A histidine in one loop of the target, a bacterial cupin, offered both its side chain and its backbone to a 92-residue helical minibinder. The binding effects described here, like the structures, came from computation and were not measured.

Target sequence: MQPLDDTERLVVNHKDGRYEPFALDGKEEAGQTVLQLDDAMPLGTGFHIYRMAPGAVTTAHEHPTGEHFYVIDGDLQDHDGYEYKAGDLVYLKPGSVHNSTTREGCTLVVFLEAAENTL

Starting binder sequence: GELSEKLKKLALEQGEKNGFADVAVAVVEGASKEEVRAALKKSGKTLNEVLAVIAASELSLDEKKELQKKFAKAAGLPASDEFLDFFIKVHQ

That histidine was the target's H79, and the binder's L77, S80 and F83 gathered around it. The binder's helix 6 ran along the target's G55, V57 and T101, while the start of helix 4 met the target's T58, A60 and L119. Each variant was made from the best design so far, called the baseline, and compared with it. All changes refer to binder residues.

F86→L seemed to hurt predicted binding badly. In helix 6, the phenylalanine had rested against the target's G55, T101 and R103, and with leucine the binder had no reliable placement. A flat ring can lie over a glycine and along an arginine side chain, which the smaller, branched leucine probably did less well.

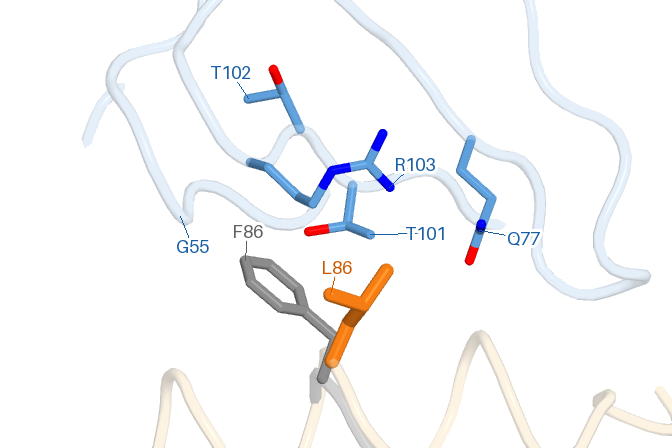
F86→L beside the target's G55, T101 and R103, with the old side chain gray, the new one orange and target residues blue. Only one of the repeated predictions is pictured each time, with dashes for its possible hydrogen bonds; the discussion ignores those that don't recur across predictions.

The computed verdict on R37→Y/L77→R was sharply reduced binding. R37 in helix 3 had leaned on the target's L119, and L77, in a loop, had nestled among the target's H79, V97 and H98. No dependable complex emerged. Putting a charge into the leucine's niche may have been costly, though the changes were not separated.

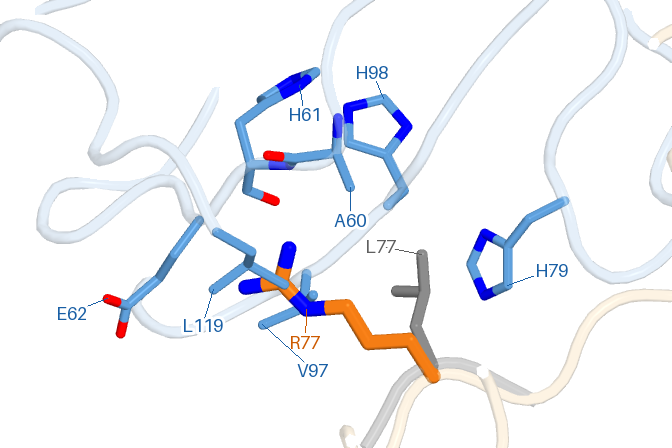
L77→R overlaid on the baseline's pose, near the target's H79, V97 and H98.

With F83→W in place, the binder was predicted to outbind the baseline. This helix 6 position kept its contacts with the target's H79, N99 and T101, gave up S100, reached V57 and D78, and formed a hydrogen bond to T101. The indole's wider face and NH donor apparently outweighed the loss of hydrogen bonds from the binder's N48 and S80 to the backbone of the target's A60 and H79, respectively. The variant became the baseline.

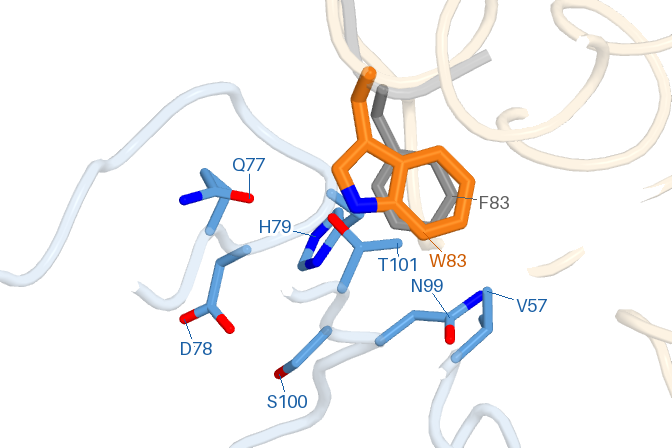
F83→W among the target's V57, D78, H79, N99 and T101.

E34→K/E49→D/S80→T/V90→Q left the design a stronger binder in the prediction, and all four changes were carried forward. Position 34 made no lasting contact either way, and the shorter D49 preserved the salt bridge to the target's K27. T80 kept the backbone-to-backbone hydrogen bond with the target's H79 and also pressed against the target's D80. Q90 settled on the target's G55, which valine had only grazed, and the binder's N48 regained its bond to the target's A60. No single change could be credited.

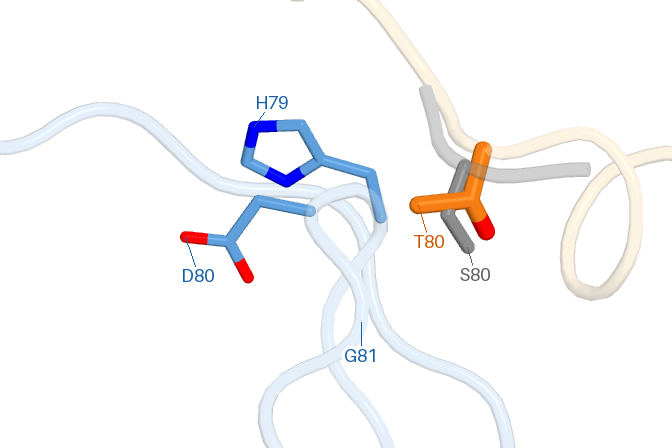
S80→T next to the target's H79, D80 and G81.

L77→W seemed very damaging to modelled binding. The leucine had been touching the target's H79, V97, H98 and L119, whereas the tryptophan variant found no convincing position. As the only change, it suggested that this niche could not accommodate a large, rigid ring.

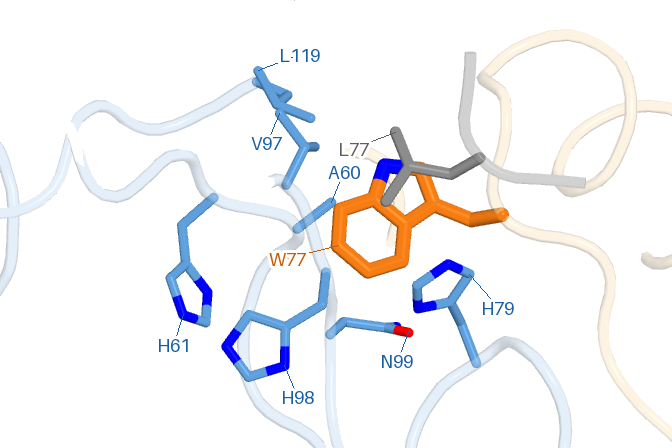
L77→W near the target's H79, V97, H98 and L119.

For D49→Y/L77→F/A79→M/F86→Y, the predicted verdict was much weaker binding. The variant removed the acid paired with the target's K27, put a ring in the leucine's niche, lengthened a loop residue that skimmed the target's H79, and added a hydroxyl to the ring over the target's G55 and T101. The complex became uncertain, and any of these could have contributed.

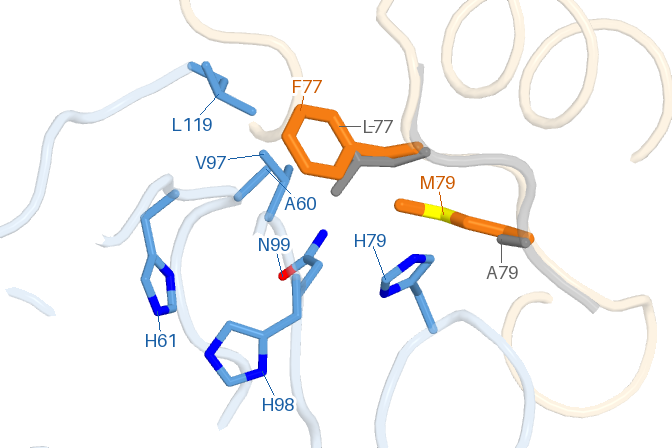
L77→F/A79→M overlaid on the baseline's pose, near the target's H79, V97 and H98.

With A75→Q/A79→P, the model put the binder ahead of the baseline, and both changes were kept. Q75 in helix 5 came just within reach of the target's L119, and P79 brushed the target's H79 as lightly as alanine had. Elsewhere, the binder's R37 gained a salt bridge to the target's E62, while the binder's N48 again lost its bond to the target's A60. Proline restricts the backbone and may have steadied the loop carrying L77 and T80, but its effect was not isolated.

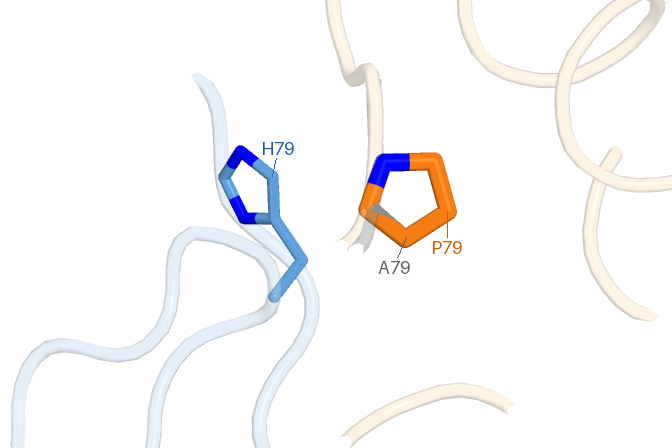
A79→P beside the target's H79.

L51→F/F87→W made for a far weaker binder in the calculation. In helix 4, F51 lost the leucine's faint contact with the target's N99, while W87 in helix 6 lay on the target's V57 as phenylalanine had. The extra bulk bought no new contacts, but this alone did not explain so large a drop.

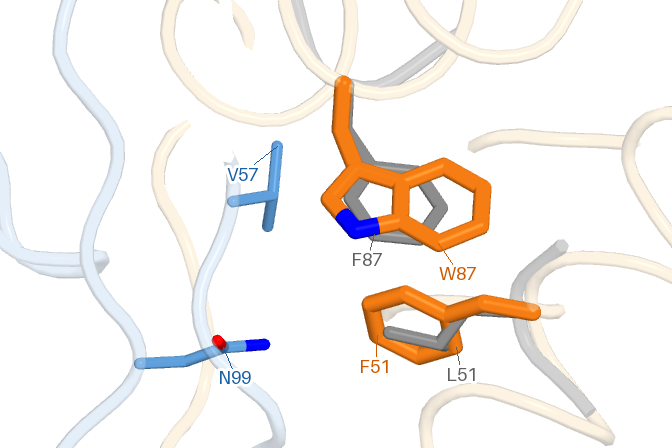
L51→F/F87→W with the target's V57 and N99.

K42→A seemed not to matter for predicted binding, and the baseline stayed. Neither side chain at this helix 3 position held a contact with the target. Elsewhere, the binder's E82 formed a salt bridge with the target's R103 but also approached the like-charged E83 of the target, effects that may have offset each other.

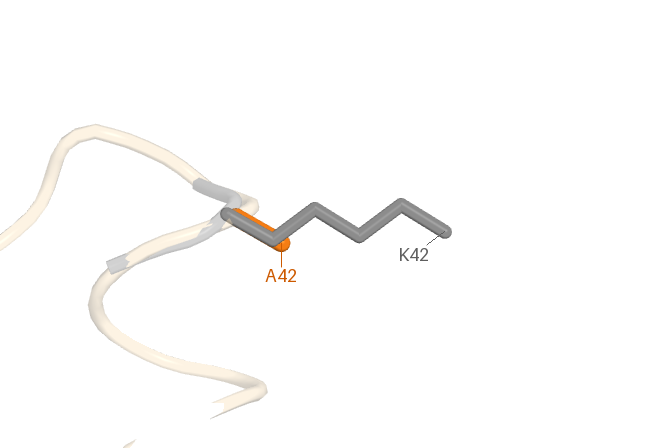
K42→A, with no target residue close enough to draw.

The model's verdict on R37→K/L51→Y/L77→Y/F87→I was a steep loss of binding. R37 had bridged to the target's E62 and leaned on L119. The binder's L51, L77 and F87 had met the target's N99, the niche at H79, and V57, respectively. No trustworthy arrangement remained. Another ring at position 77 was a plausible culprit, though far from the only one.

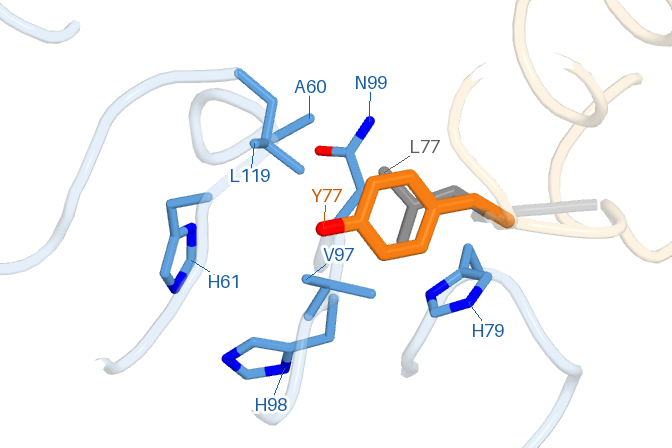
L77→Y overlaid on the baseline's pose, near the target's H79, V97 and H98.

Carrying Q75→E/L77→R/P78→L/F86→Y, the binder was expected to fall far short of the baseline. Q75 and P78 had made only glancing contacts, the former with the target's L119 and the latter with its H79 and D80, whereas L77 and F86 had been well seated. The binder could no longer be placed reliably, and disturbing those two seated residues seemed the likelier cause.

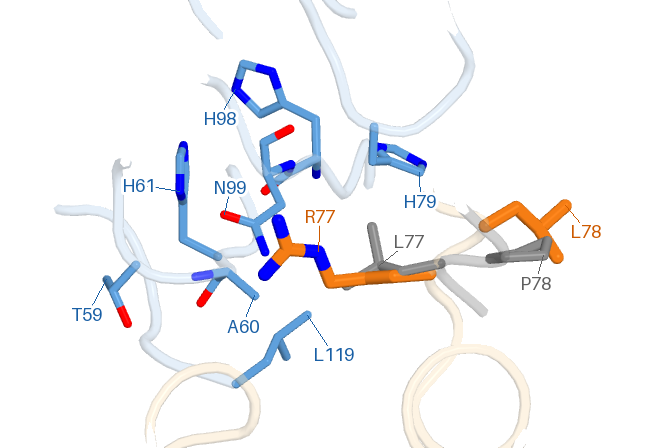
L77→R/P78→L overlaid on the baseline's pose, near the target's H79, H98 and L119.

Q75→N/L77→F left the binder much weaker by prediction, with no well-defined complex. The first change shortened a side chain that only just reached the target's L119. The second put a flat ring among the target's H79, V97 and H98. Given the earlier result with tryptophan, a poor fit at position 77 was the more natural reading.

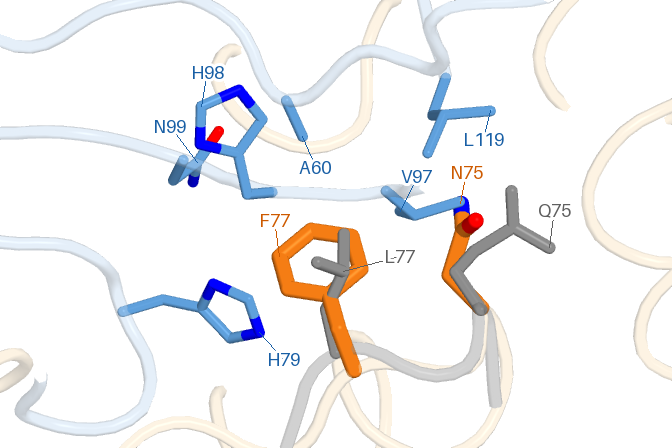
Q75→N/L77→F near the target's H79, V97, H98 and L119.

L51→G/T80→I appeared to do heavy harm to computed binding. L51 had scarcely met the target's N99, but glycine could have loosened helix 4. T80 had bonded to the target's H79 through its backbone and rested on the target's D80, an acidic neighbor probably better suited to a hydroxyl than to isoleucine. The binder's position became doubtful, and either change might have been responsible.

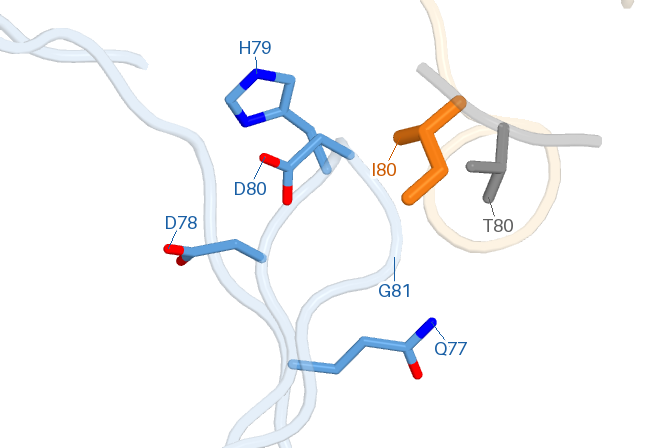
T80→I overlaid on the baseline's pose, beside the target's H79 and D80.

The verdict on E66→K was essentially unchanged predicted binding, and it was not adopted. This helix 5 position had no persistent contact with the target before or after, which probably explained why reversing its charge was tolerated.

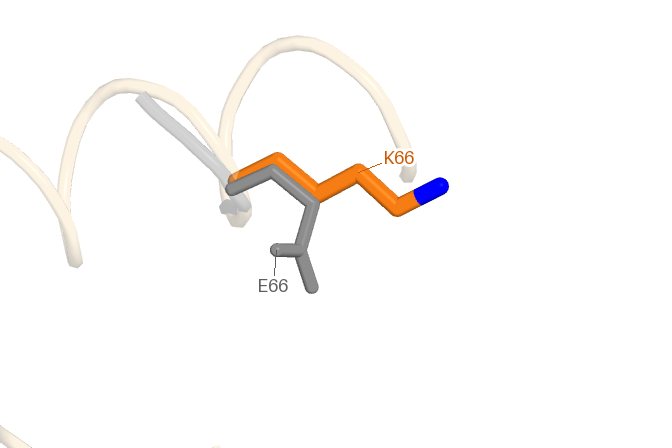
E66→K, with no target residue near enough to show.

With K6→F in place, the binder appeared to match the baseline in modelled binding. Position 6 lay in helix 1, away from the interface, so the new ring had no target surface to cover. The lysine was retained.

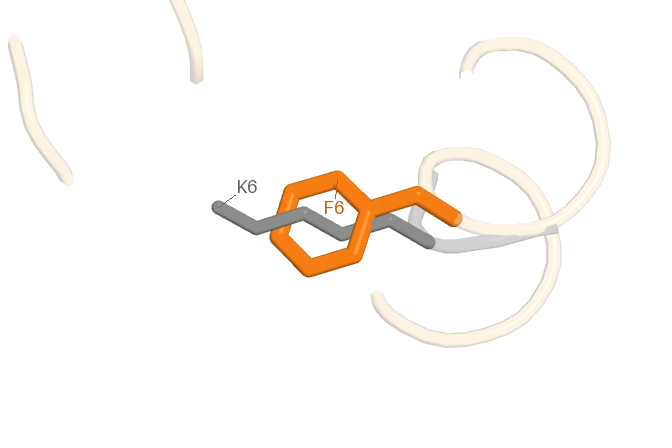
K6→F, with no target residue within drawing range.

L40→Y/F86→Y left a far poorer binder according to the model. Y40 in helix 3 lost the leucine's light touch on the target's L119, although the binder's Q75 moved onto that residue. Y86 still covered the target's G55, T101 and R103, and hydrogen-bonded to the backbone of T102, where phenylalanine had simply packed. The contacts did not account for the decline, but an added hydrogen bond was clearly no guarantee of a better design.

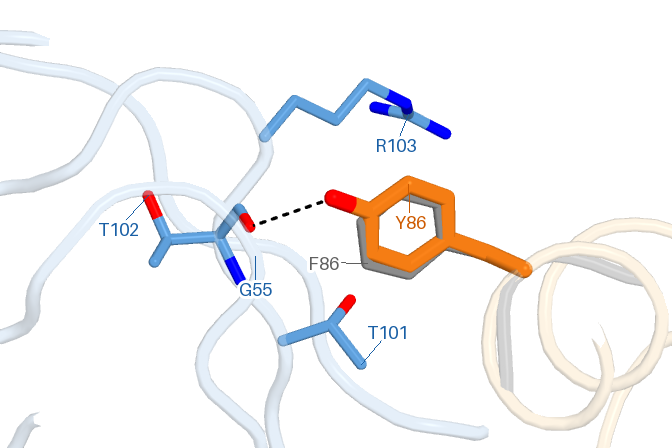
F86→Y against the target's G55, T101, T102 and R103.

D49→S/P78→S/P79→A/W83→Y seemed to cost a great deal of predicted binding. It removed the charge facing the target's K27, both prolines beside the target's H79, and the indole spanning the target's V57, H79, N99 and T101. No credible complex resulted. A looser loop, a lost salt bridge and a smaller ring were all possible causes.

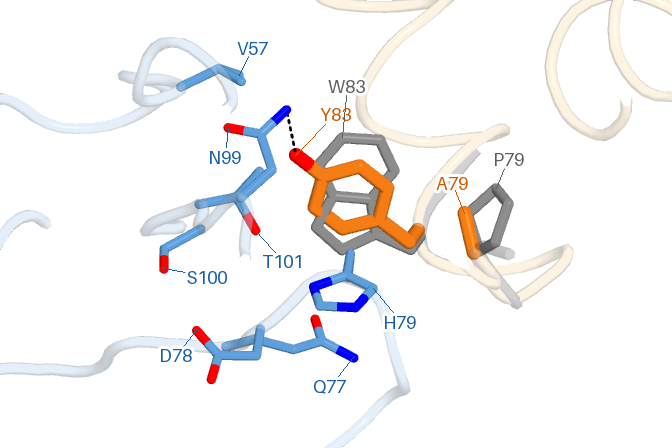
P79→A/W83→Y near the target's V57, H79, N99 and T101.

On W83→F, the computed verdict was reduced binding. Phenylalanine still met the target's H79, N99 and T101 but fell short of V57, and the return of the bond between the binder's N48 and the target's A60 did not compensate. This reversal supported the idea that tryptophan's longer reach was useful.

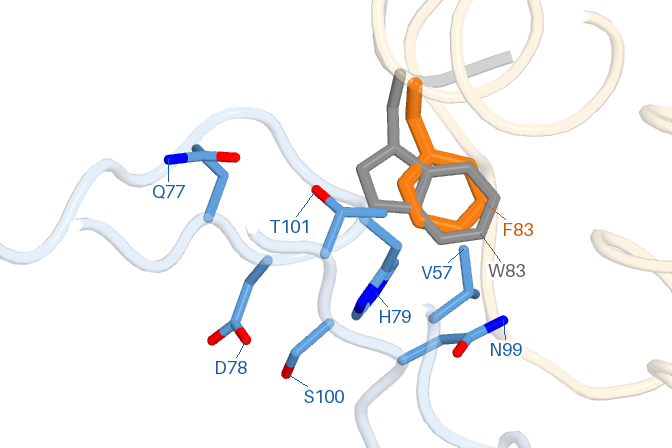
W83→F among the target's V57, H79, N99 and T101.

With T46→V/D49→P, the binder was predicted to trail the baseline by a wide margin and had no settled position. T46, just before helix 4, had rested on the target's T118, and D49 had paired with the target's K27. Threonine in such a spot often caps a helix, which valine cannot do, and proline could not supply the salt bridge. Either loss may have mattered.

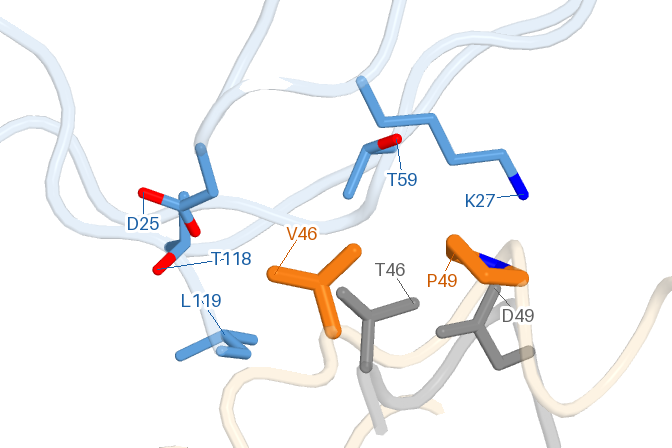
T46→V/D49→P near the target's K27, T118 and L119.

The best design overall carried E34→K/E49→D/A75→Q/A79→P/S80→T/F83→W/V90→Q. Its interface was modelled with confidence, and its predicted binding was far better than that of the starting design.

Final binder sequence: GELSEKLKKLALEQGEKNGFADVAVAVVEGASKKEVRAALKKSGKTLNDVLAVIAASELSLDEKKELQKKFAKAQGLPPTDEWLDFFIKQHQ

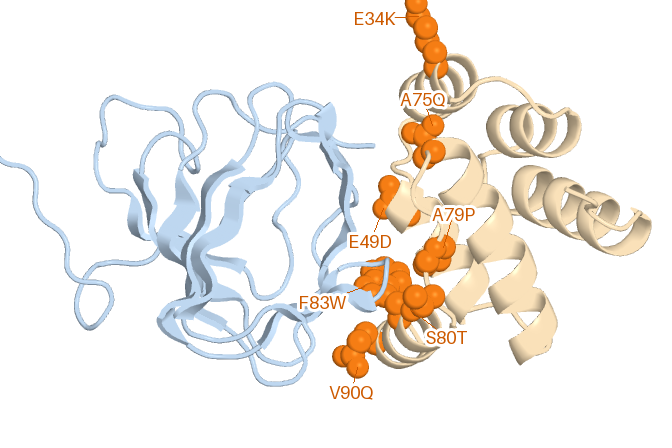
The final complex, with the target pale blue, the binder pale orange and side chains that differ from the start as orange spheres.

The predictions favored a binder that surrounded the target's H79 with closely fitting side chains. They preferred leucine at binder position 77, against the target's H79, V97 and H98, and tryptophan at 83, stretching from the target's H79 across N99 and T101 to V57. Phenylalanine suited position 86, over the target's G55, T101 and R103, with F87 and Q90 completing the cover of the target's V57 and G55. In the binder's loop, P79 and a small hydroxyl-bearing residue at 80 accompanied a backbone hydrogen bond to the target's H79.

The rest of the favored interface held an acid at binder position 49 for the target's K27 and arginine at 37 for the target's E62. The binder's T46 rested on the target's T118, L47 bonded backbone to backbone with the target's L119, and N48 hydrogen-bonded to the target's T58 and N99. These features were retained but never tested singly.

The clearest changes to avoid, on these predictions, were tryptophan at binder position 77, leucine at 86 and a return to phenylalanine at 83. Other rings or arginine at 77, tyrosine at 86, replacement of L51 and loss of the acid at 49 appeared only in much weaker variants, though always alongside other changes. Single changes away from the interface offered no predicted gain.